Engineer: Our target is the bacterial ribonuclease VapC, and the site is a mostly helical surface with adjoining loops. The binder is a nanobody, numbered sequentially rather than by an antibody scheme.

Target: MRFLLDTCVLSELLRAVPAQPVVDWIAAQEEVDLCISVLTVGEIHKGAEKVSDPARRTKIRKWLERDLTERFYGRILPIDIQVARVWGTVQAKAEANGRPMPAIDGLIAATAIAHDLTVVTRNTRDMEISGVSLLNPWTS

Starting binder: QLQLVESGGGLVQAGGSLRLSCTASGSSYSMGWFRQGPGKEREFVAVILKRGGTIYYVDSVKGRFTISRDNAKNTLYLQMNSLKSEDTAVYYCAAGFGGGMNFHYWGKGTRVTVSS

In silico complex, binder last:
């Protein structure tokens, strides 16, 4: 495992016309190198529940339960004691510098640091203070 | 960028058989065959989702066509038996990375003509 995929990367692949650099980046990777956080599963589920169109909501739920979860089986990283310790360290540093991270972003960054991973995301700003390795496939 | 190259198309008599191949320049999560007949829109024929975990066929080819893939060779196959004139089309290979029926790369196609 090398890359922790953020929610926006997975959502991009579902769009009717996804950004070509994102598709090309994913296509260049080995499947075993890709992982997701358990928090990313939760964010997608929350996003699906907020969709007002019932047909689209059902499509996203099916994709989450049948495609994403099965695809990443054994590569969905939990928030365990080691991740929690890393989170405490990076969050304390961020707060000392007057740049507290949003809680979910801090935990994503801590997960990646604990497992020596690169976070793959469109929005790198919220995690920069953590010192985590970041990659934006929209611009890379 | 993933490259997909189809082969194995040609002219065949009705009732005959043909085997299509598609070689990909790299791995993919899902692969499938689509076709476009004269004056028609492109339609799905057969797909292998989840790296071989799930297979679907369009009803008109069930029992006659068999899709398979060799992940070590990045190659997708379509065995077409009991061919009918309505199977005449350009057959396209597709690869997807998002899961479900989302396909992101397409080959240039291979022509299949079924004569009566």
């Amino acid at each position: 495992m090398r890359f922790l995929l953020d929610t926006c990367v997975l959502s991009e692949l579902l769009r009717a016309v996804p950004a070509q650099p994102v598709v090309d980046w994913i296509a260049a990777q080995e499947e075993v190198d890709l992982c997701i956080s358990v928090l990313t599963v939760g964010e997608i589920h929350k996003g699906a529940e907020k969709v007002s169109d019932p047909a689209r909501r059902t499509k996203i739920r099916k994709w989450l339960e049948r495609d994403l979860t099965e695809r990443f089986y054994g590569r969905i990283l939990p928030i365990d004691i080691q991740v929690a310790r890393v989170w405490g360290t990076v969050q304390a540093k961020a707060e000392a510098n007057g740049r507290p991270m949003p809680a979910i972003d801090g935990l994503i960054a801590a997960t990646a640091i604990a497992h020596d991973l690169t976070v793959v995301t469109r929005n790198t700003r919220d995690m920069e203070i953590s010192g985590v390795s970041l990659l934006n496939p929209w611009t890379s | 960028q993933l490259q997909l190259v189809e082969s194995g198309g040609g002219l065949v008599q009705a009732g005959g058989s043909l085997r299509l191949s598609c070689t990909a320049s790299g791995s993919s999560y899902s692969m499938g065959w689509f076709r476009q007949g004269p004056g028609k829109e492109r339609e799905f024929v057969a797909v292998i989702l989840k790296r071989g975990g799930t297979i679907y066929y369009v009803d008109s080819v069930k029992g006659r066509f068999t899709i398979s893939r060799d992940n070590a060779k990045n190659t997708l196959y379509l065995q077409m038996n009991s061919l009918k004139s309505e199977d005449t089309a350009v057959y396209y290979c597709a690869a997807g990375f998002g899961g479900g029926m989302n396909f992101h790369y397409w080959g240039k196609g291979t022509r299949v003509t079924v004569s009566s």

Analyst: All structures and binding outcomes here are computed predictions, not measurements. Each trial is compared with the parent, the best design so far.

Engineer: What do K50R, G100Y and H104F together do to target engagement?

Analyst: Predicted engagement is far weaker. In the parent, Lys50 forms a salt bridge with target Glu70, Gly100 grazes target Asp67, and His104 hydrogen-bonds to the target's Leu13 backbone. The variant has no reliable pose, and no single swap can be blamed.

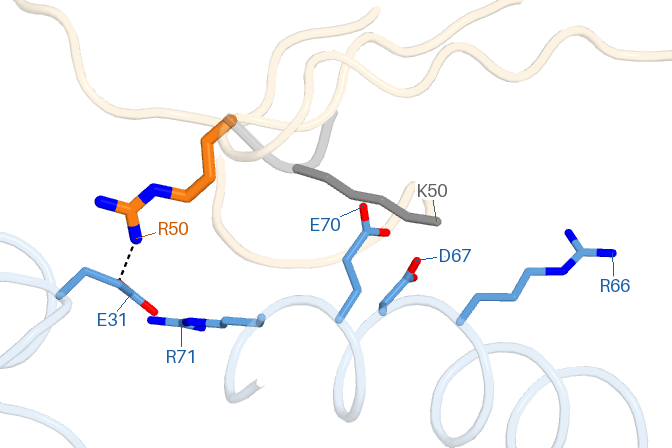
K50R near target Glu31, Glu70 and Arg71, with the old side chain gray, the new one orange and target residues blue. Dashes in these pictures mark polar contacts in a single prediction; the text counts only contacts that most of the models share.

Engineer: Does a variant with Y29F, F97I and G100P lose or gain affinity?

Analyst: It loses predicted affinity heavily, and no clear pose remains. Binder Tyr29 originally rests against target Arg71, and binder Phe97 against target Ile26 and Ala27. The swaps remove a hydroxyl, replace a ring and stiffen the backbone, and any of these might unsettle the complex.

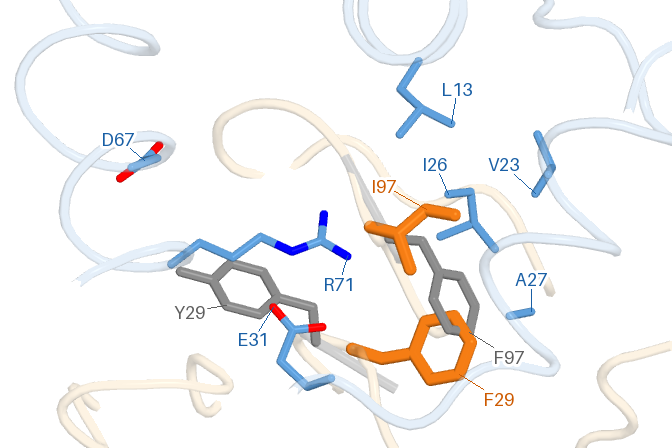
F97I and Y29F near target Ile26, Ala27 and Arg71.

Engineer: Is Y29D beneficial, detrimental or neutral?

Analyst: Strongly detrimental in the prediction, with no clear placement on the target. Aspartate could complement the charge of target Arg71, but probably cannot replace the broad packing surface of tyrosine.

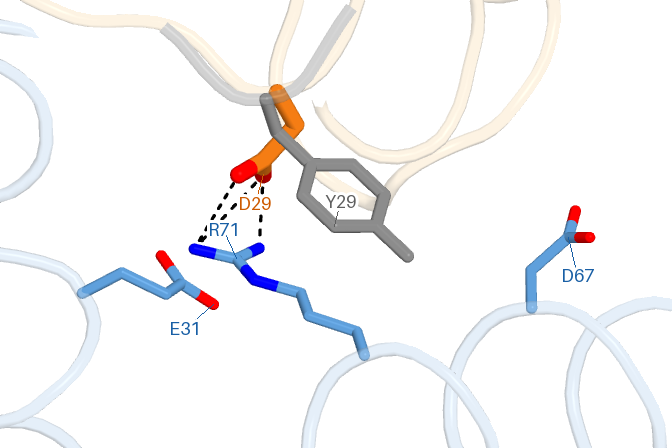
Y29D near target Glu31, Asp67 and Arg71.

Engineer: Does Y29K weaken binding?

Analyst: Yes, predicted binding falls sharply, and the pose is uncertain. Lysine removes the ring and may bring a repelling charge toward target Arg71. Since both charges fail, the lost ring is the likelier shared cause.

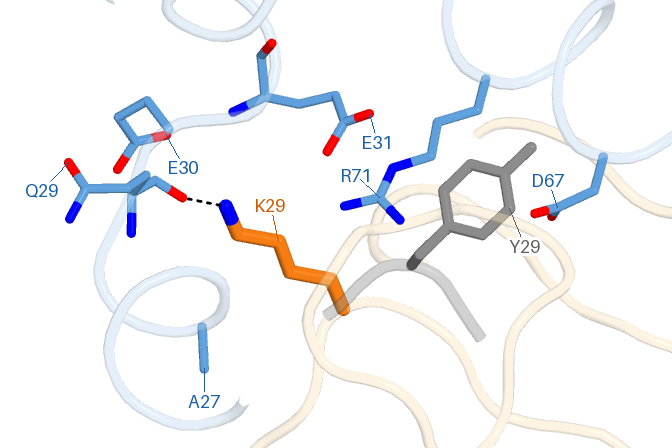
Y29K near target Glu31, Asp67 and Arg71.

Engineer: Is H104W an improvement?

Analyst: No, a large predicted regression. Binder His104 lies against target Val23 while bonding to the target's Leu13 backbone. Tryptophan yields no convincing complex, perhaps because it is too large for that arrangement.

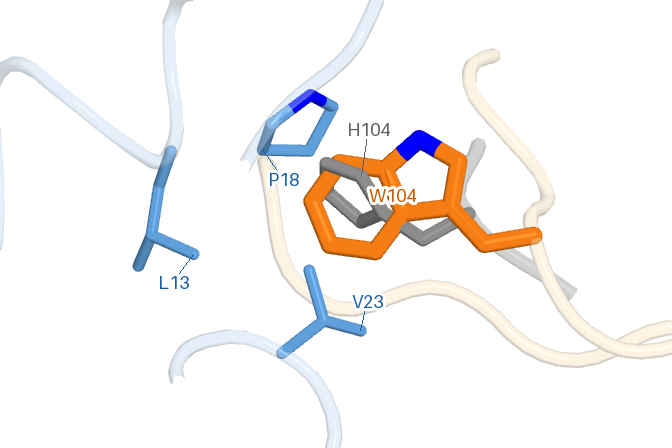
H104W near target Leu13, Pro18 and Val23.

Engineer: Would ordering Y29N, F97Y and G99E together give me a better binder?

Analyst: No, expect a much worse one, without a defined pose. The swaps alter the rings meeting target Arg71 and Ile26, and add an acid where binder Gly99 skims target Trp63 and Asp67. Their effects cannot be separated here.

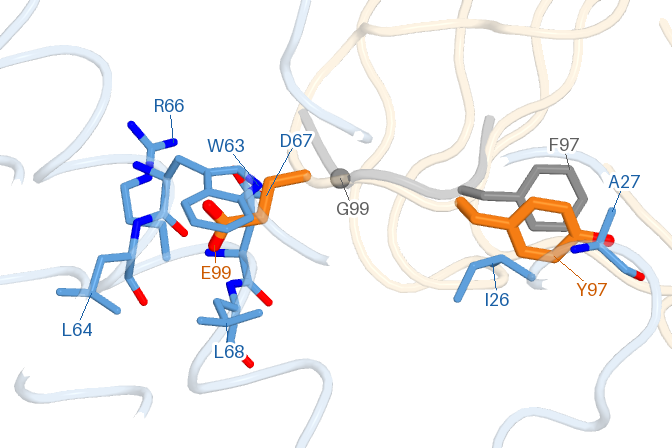
F97Y and G99E, laid onto the parent's pose, near target Ile26, Trp63 and Asp67.

Engineer: Predict the consequence of G100Y alone.

Analyst: Stronger engagement is expected. Where glycine only brushed target Asp67, binder Tyr100 lies against target Arg66 and Asp67 and makes a backbone hydrogen bond to the latter. Binder Tyr29 also gains a hydrogen bond to that aspartate, and binder Arg51 meets target Tyr73. These gains seem to outweigh losing binder Lys50's salt bridge. G100Y joins the parent.

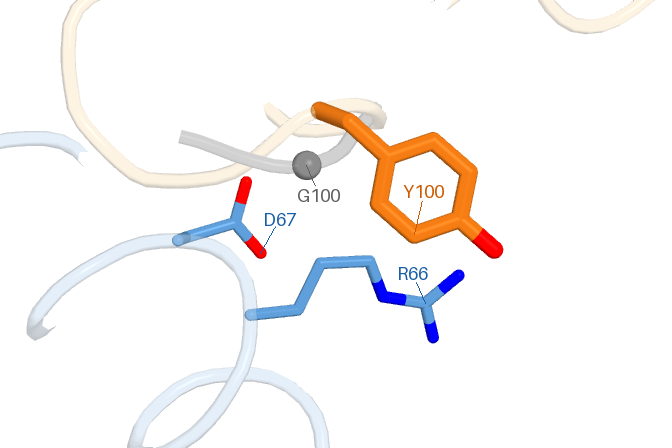
G100Y near target Arg66 and Asp67.

Engineer: With K50R, R51N and M101D, is affinity lost or gained?

Analyst: Much is lost, by prediction, along with any dependable pose. The parent's Arg51 bonds to the target's Glu70 backbone and leans on target Tyr73, while its Lys50 hardly reaches target Glu31. Binder Met101 has no steady contact, so contacts say little about its role.

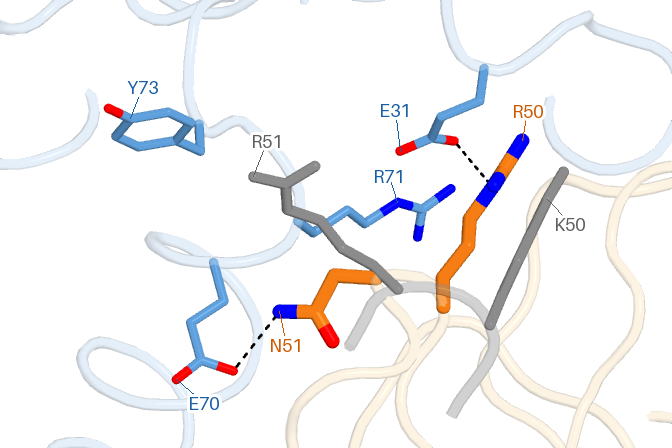
K50R and R51N near target Glu31, Glu70 and Tyr73.

Engineer: Which label fits Y105L: beneficial, detrimental or neutral?

Analyst: Detrimental, with a large predicted loss and an unresolved pose. Binder Tyr105 covers target Val23 and Ala27 and hydrogen-bonds to target Asp24. Leucine is hydrophobic but lacks the flat ring and hydroxyl that appear to suit this patch.

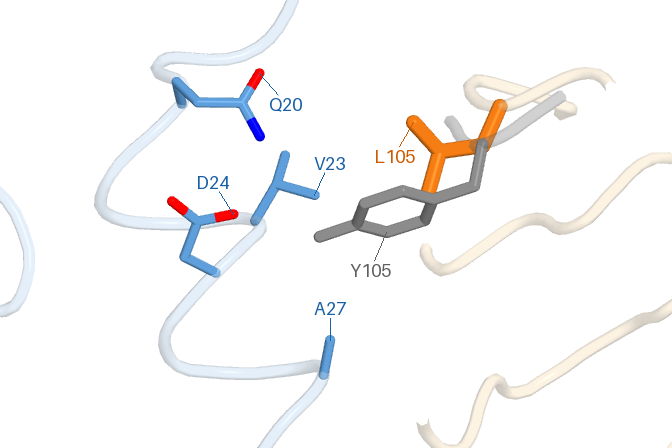
Y105L near target Val23, Asp24 and Ala27.

Engineer: Does K50R alone weaken binding?

Analyst: Yes, modelled binding is far weaker, and the binder finds no settled position. Arginine keeps the charge, and lysine only grazes target Glu31, so the contacts don't explain this.

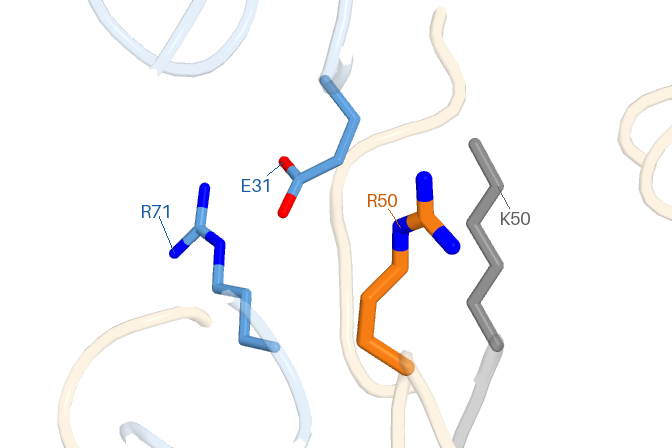
K50R near target Glu31 and Arg71.

Engineer: Does G99N improve binding?

Analyst: No, it is a major predicted regression with no trustworthy pose. Binder Gly99 lightly touches target Leu14, Trp63 and Asp67. There may be little room for a side chain, or the loop may need glycine's flexibility.

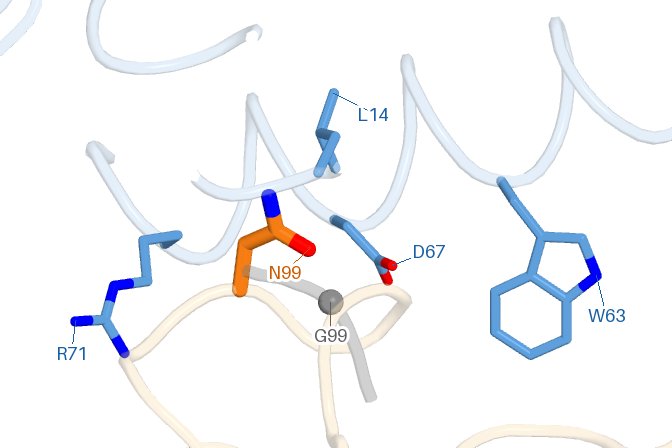
G99N near target Leu14, Trp63 and Asp67.

Engineer: Would R51Y, G98I and Y100N make a better binder?

Analyst: No, a far worse one is predicted, with its placement unclear. All the replaced residues take part in hydrogen bonds, including binder Gly98's backbone bond to target Trp63. Isoleucine might crowd that approach, and asparagine gives up the ring against target Arg66.

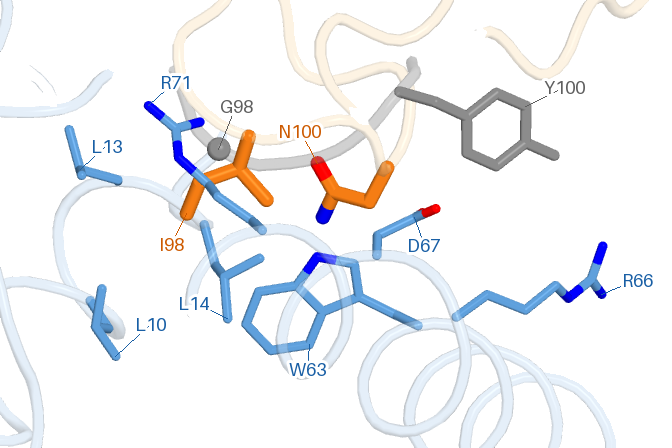
G98I and Y100N near target Trp63, Arg66 and Asp67.

Engineer: How would R51S, G98F and H104F affect engagement?

Analyst: Expect far weaker engagement and no firm pose. Serine shortens the reach toward target Glu70, G98F adds bulk beside target Trp63, and H104F removes the nitrogens able to bond to the target's Leu13 backbone. Any could contribute.

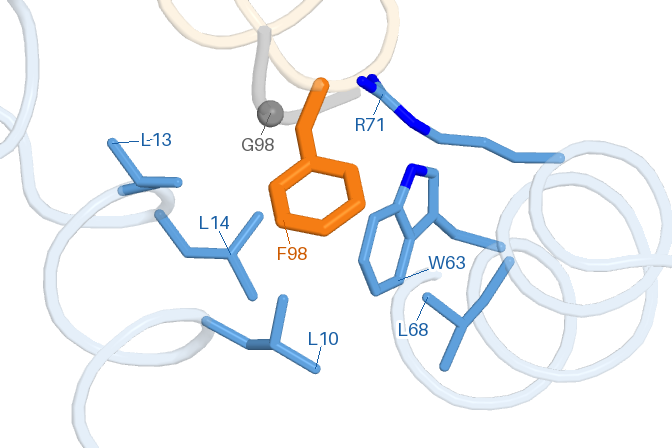
G98F near target Leu13, Leu14 and Trp63.

Engineer: Does combining S28A, K50R and R51N lose or gain affinity?

Analyst: It gains greatly in predicted affinity. Binder Arg50 now presses against target Glu31, a complementary charge, while binder Asn51 gives up arginine's contacts and just brushes target Glu70. Binder position 28 has no steady contact before or after, but its neighbor Ser27 gains a hydrogen bond to the target's Gln29 backbone, and binder Phe97 reaches target Leu13.

K50R fares badly alone, and also with R51N and M101D, so context seems to matter. S28A, K50R and R51N all enter the parent.

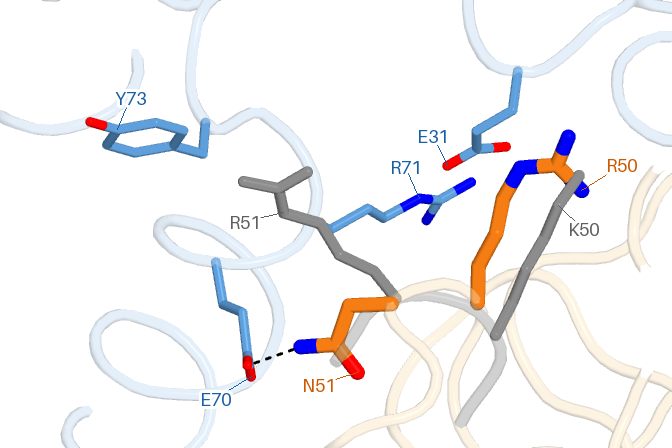
R51N and K50R near target Glu31, Glu70 and Tyr73.

Engineer: Choose a label for S27N, Y56T and F97T together.

Analyst: Highly detrimental, as computed. Binder Asn27 loses serine's bond to target Gln29, and binder Thr56 loses tyrosine's bond to target Arg66. Binder Thr97 still meets target Ile26, Ala27 and Arg71, but not Leu13. Although binder Gly98 regains its bond to target Trp63, binder Asn102 and His104 release target Leu14 and Leu13 respectively, suggesting a wider loosening.

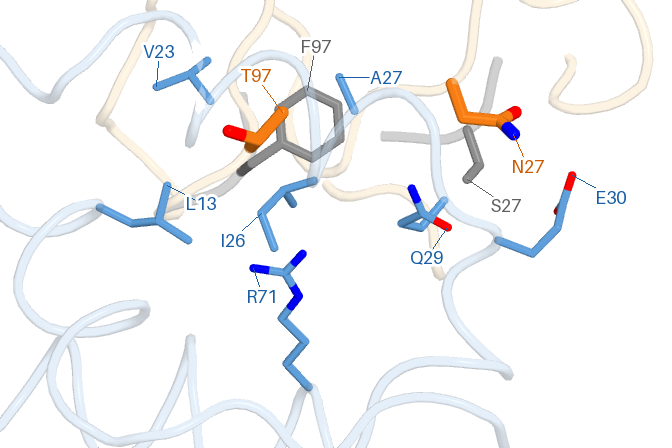
F97T and S27N near target Leu13, Ile26, Ala27 and Gln29.

Engineer: Do T54S, G99D and Y105W together weaken binding?

Analyst: Yes, predicted binding drops steeply, leaving no credible pose. Binder Thr54 only skims target Glu70, so the other swaps seem likelier causes. G99D puts an acid near target Asp67, and Y105W trades the hydroxyl that bonds to target Asp24 for a larger ring. This trial cannot separate them.

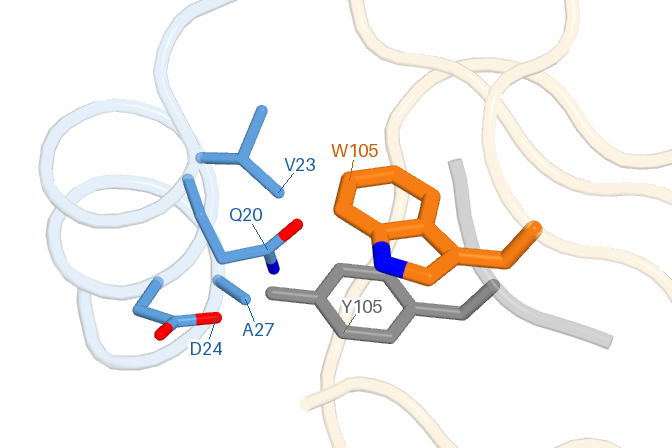
Y105W near target Val23, Asp24 and Ala27.

Engineer: Is F97Y by itself an improvement?

Analyst: No, a regression by a wide predicted margin. Tyrosine keeps the packing against target Ile26 and Ala27 and the backbone bond to target Arg71, but loses target Leu13. Binder Ser27's hydrogen bond also disappears. The added hydroxyl may fit poorly in this nonpolar patch.

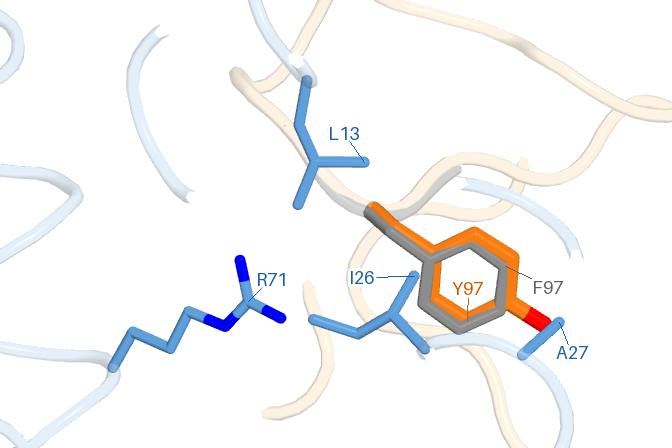
F97Y near target Leu13, Ile26, Ala27 and Arg71.

Engineer: Would ordering R50N, Y56G and Y100F give me a better binder than I have now?

Analyst: Yes, a better binder is predicted. Binder Phe100 keeps the backbone hydrogen bond to target Asp67, while its packing shifts from that residue to target Arg66, whose flat, charged end can pair well with an aromatic ring. Binder Asn50 only grazes target Glu31, and binder Gly56 gives up tyrosine's bond to target Arg66. Elsewhere, binder Gly98 recovers its backbone bond to target Trp63, and binder Phe97 lets go of target Leu13. With gains and losses mixed, no single swap earns the credit, and all three are kept.

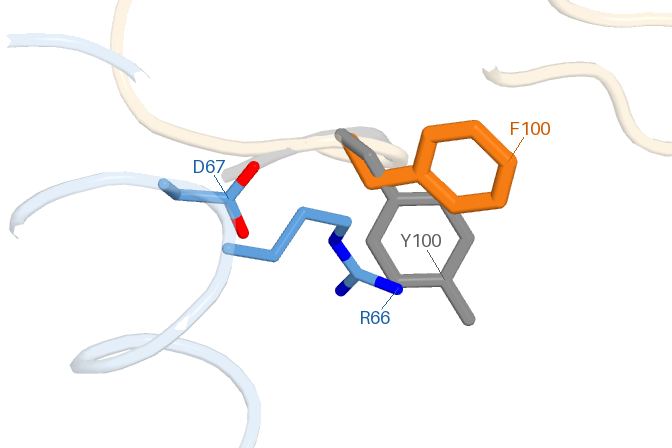
Y100F near target Arg66 and Asp67.

Engineer: Which design ranks highest overall?

Analyst: That last one, which differs from the start by S28A, K50N, R51N, Y56G and G100F. It is predicted to bind far better than the start, and its interface is modelled with confidence.

Final binder: QLQLVESGGGLVQAGGSLRLSCTASGSAYSMGWFRQGPGKEREFVAVILNNGGTIGYVDSVKGRFTISRDNAKNTLYLQMNSLKSEDTAVYYCAAGFGGFMNFHYWGKGTRVTVSS

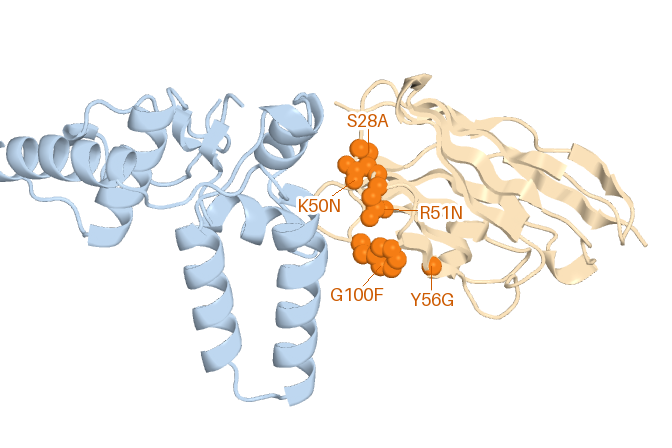
The whole final complex, with the target pale blue, the binder pale orange and side chains that differ from the start as orange spheres.

Engineer: So what does this target want from a binder?

Analyst: The predictions favor an interface carried mainly by the binder's loop from Phe97 to Tyr105, supported by its Tyr29 against target Asp67 and Arg71. Within that loop, they favor phenylalanine at 97 over target Ile26 and Ala27, and phenylalanine or tyrosine at 100 beside target Arg66 and Asp67. Two more binder rings combine packing with a hydrogen bond: His104 against target Leu13, Pro18 and Val23, and Tyr105 against target Val23, Asp24 and Ala27. Glycine is preferred at binder positions 98 and 99, near target Trp63, though the evidence for 98 comes only from combined swaps. Binder positions 50, 51 and 56 can change in some combinations.

The predictions argue against a charge at binder position 29, a hydroxyl at 97, side chains on the glycine pair, tryptophan at 104 and leucine at 105.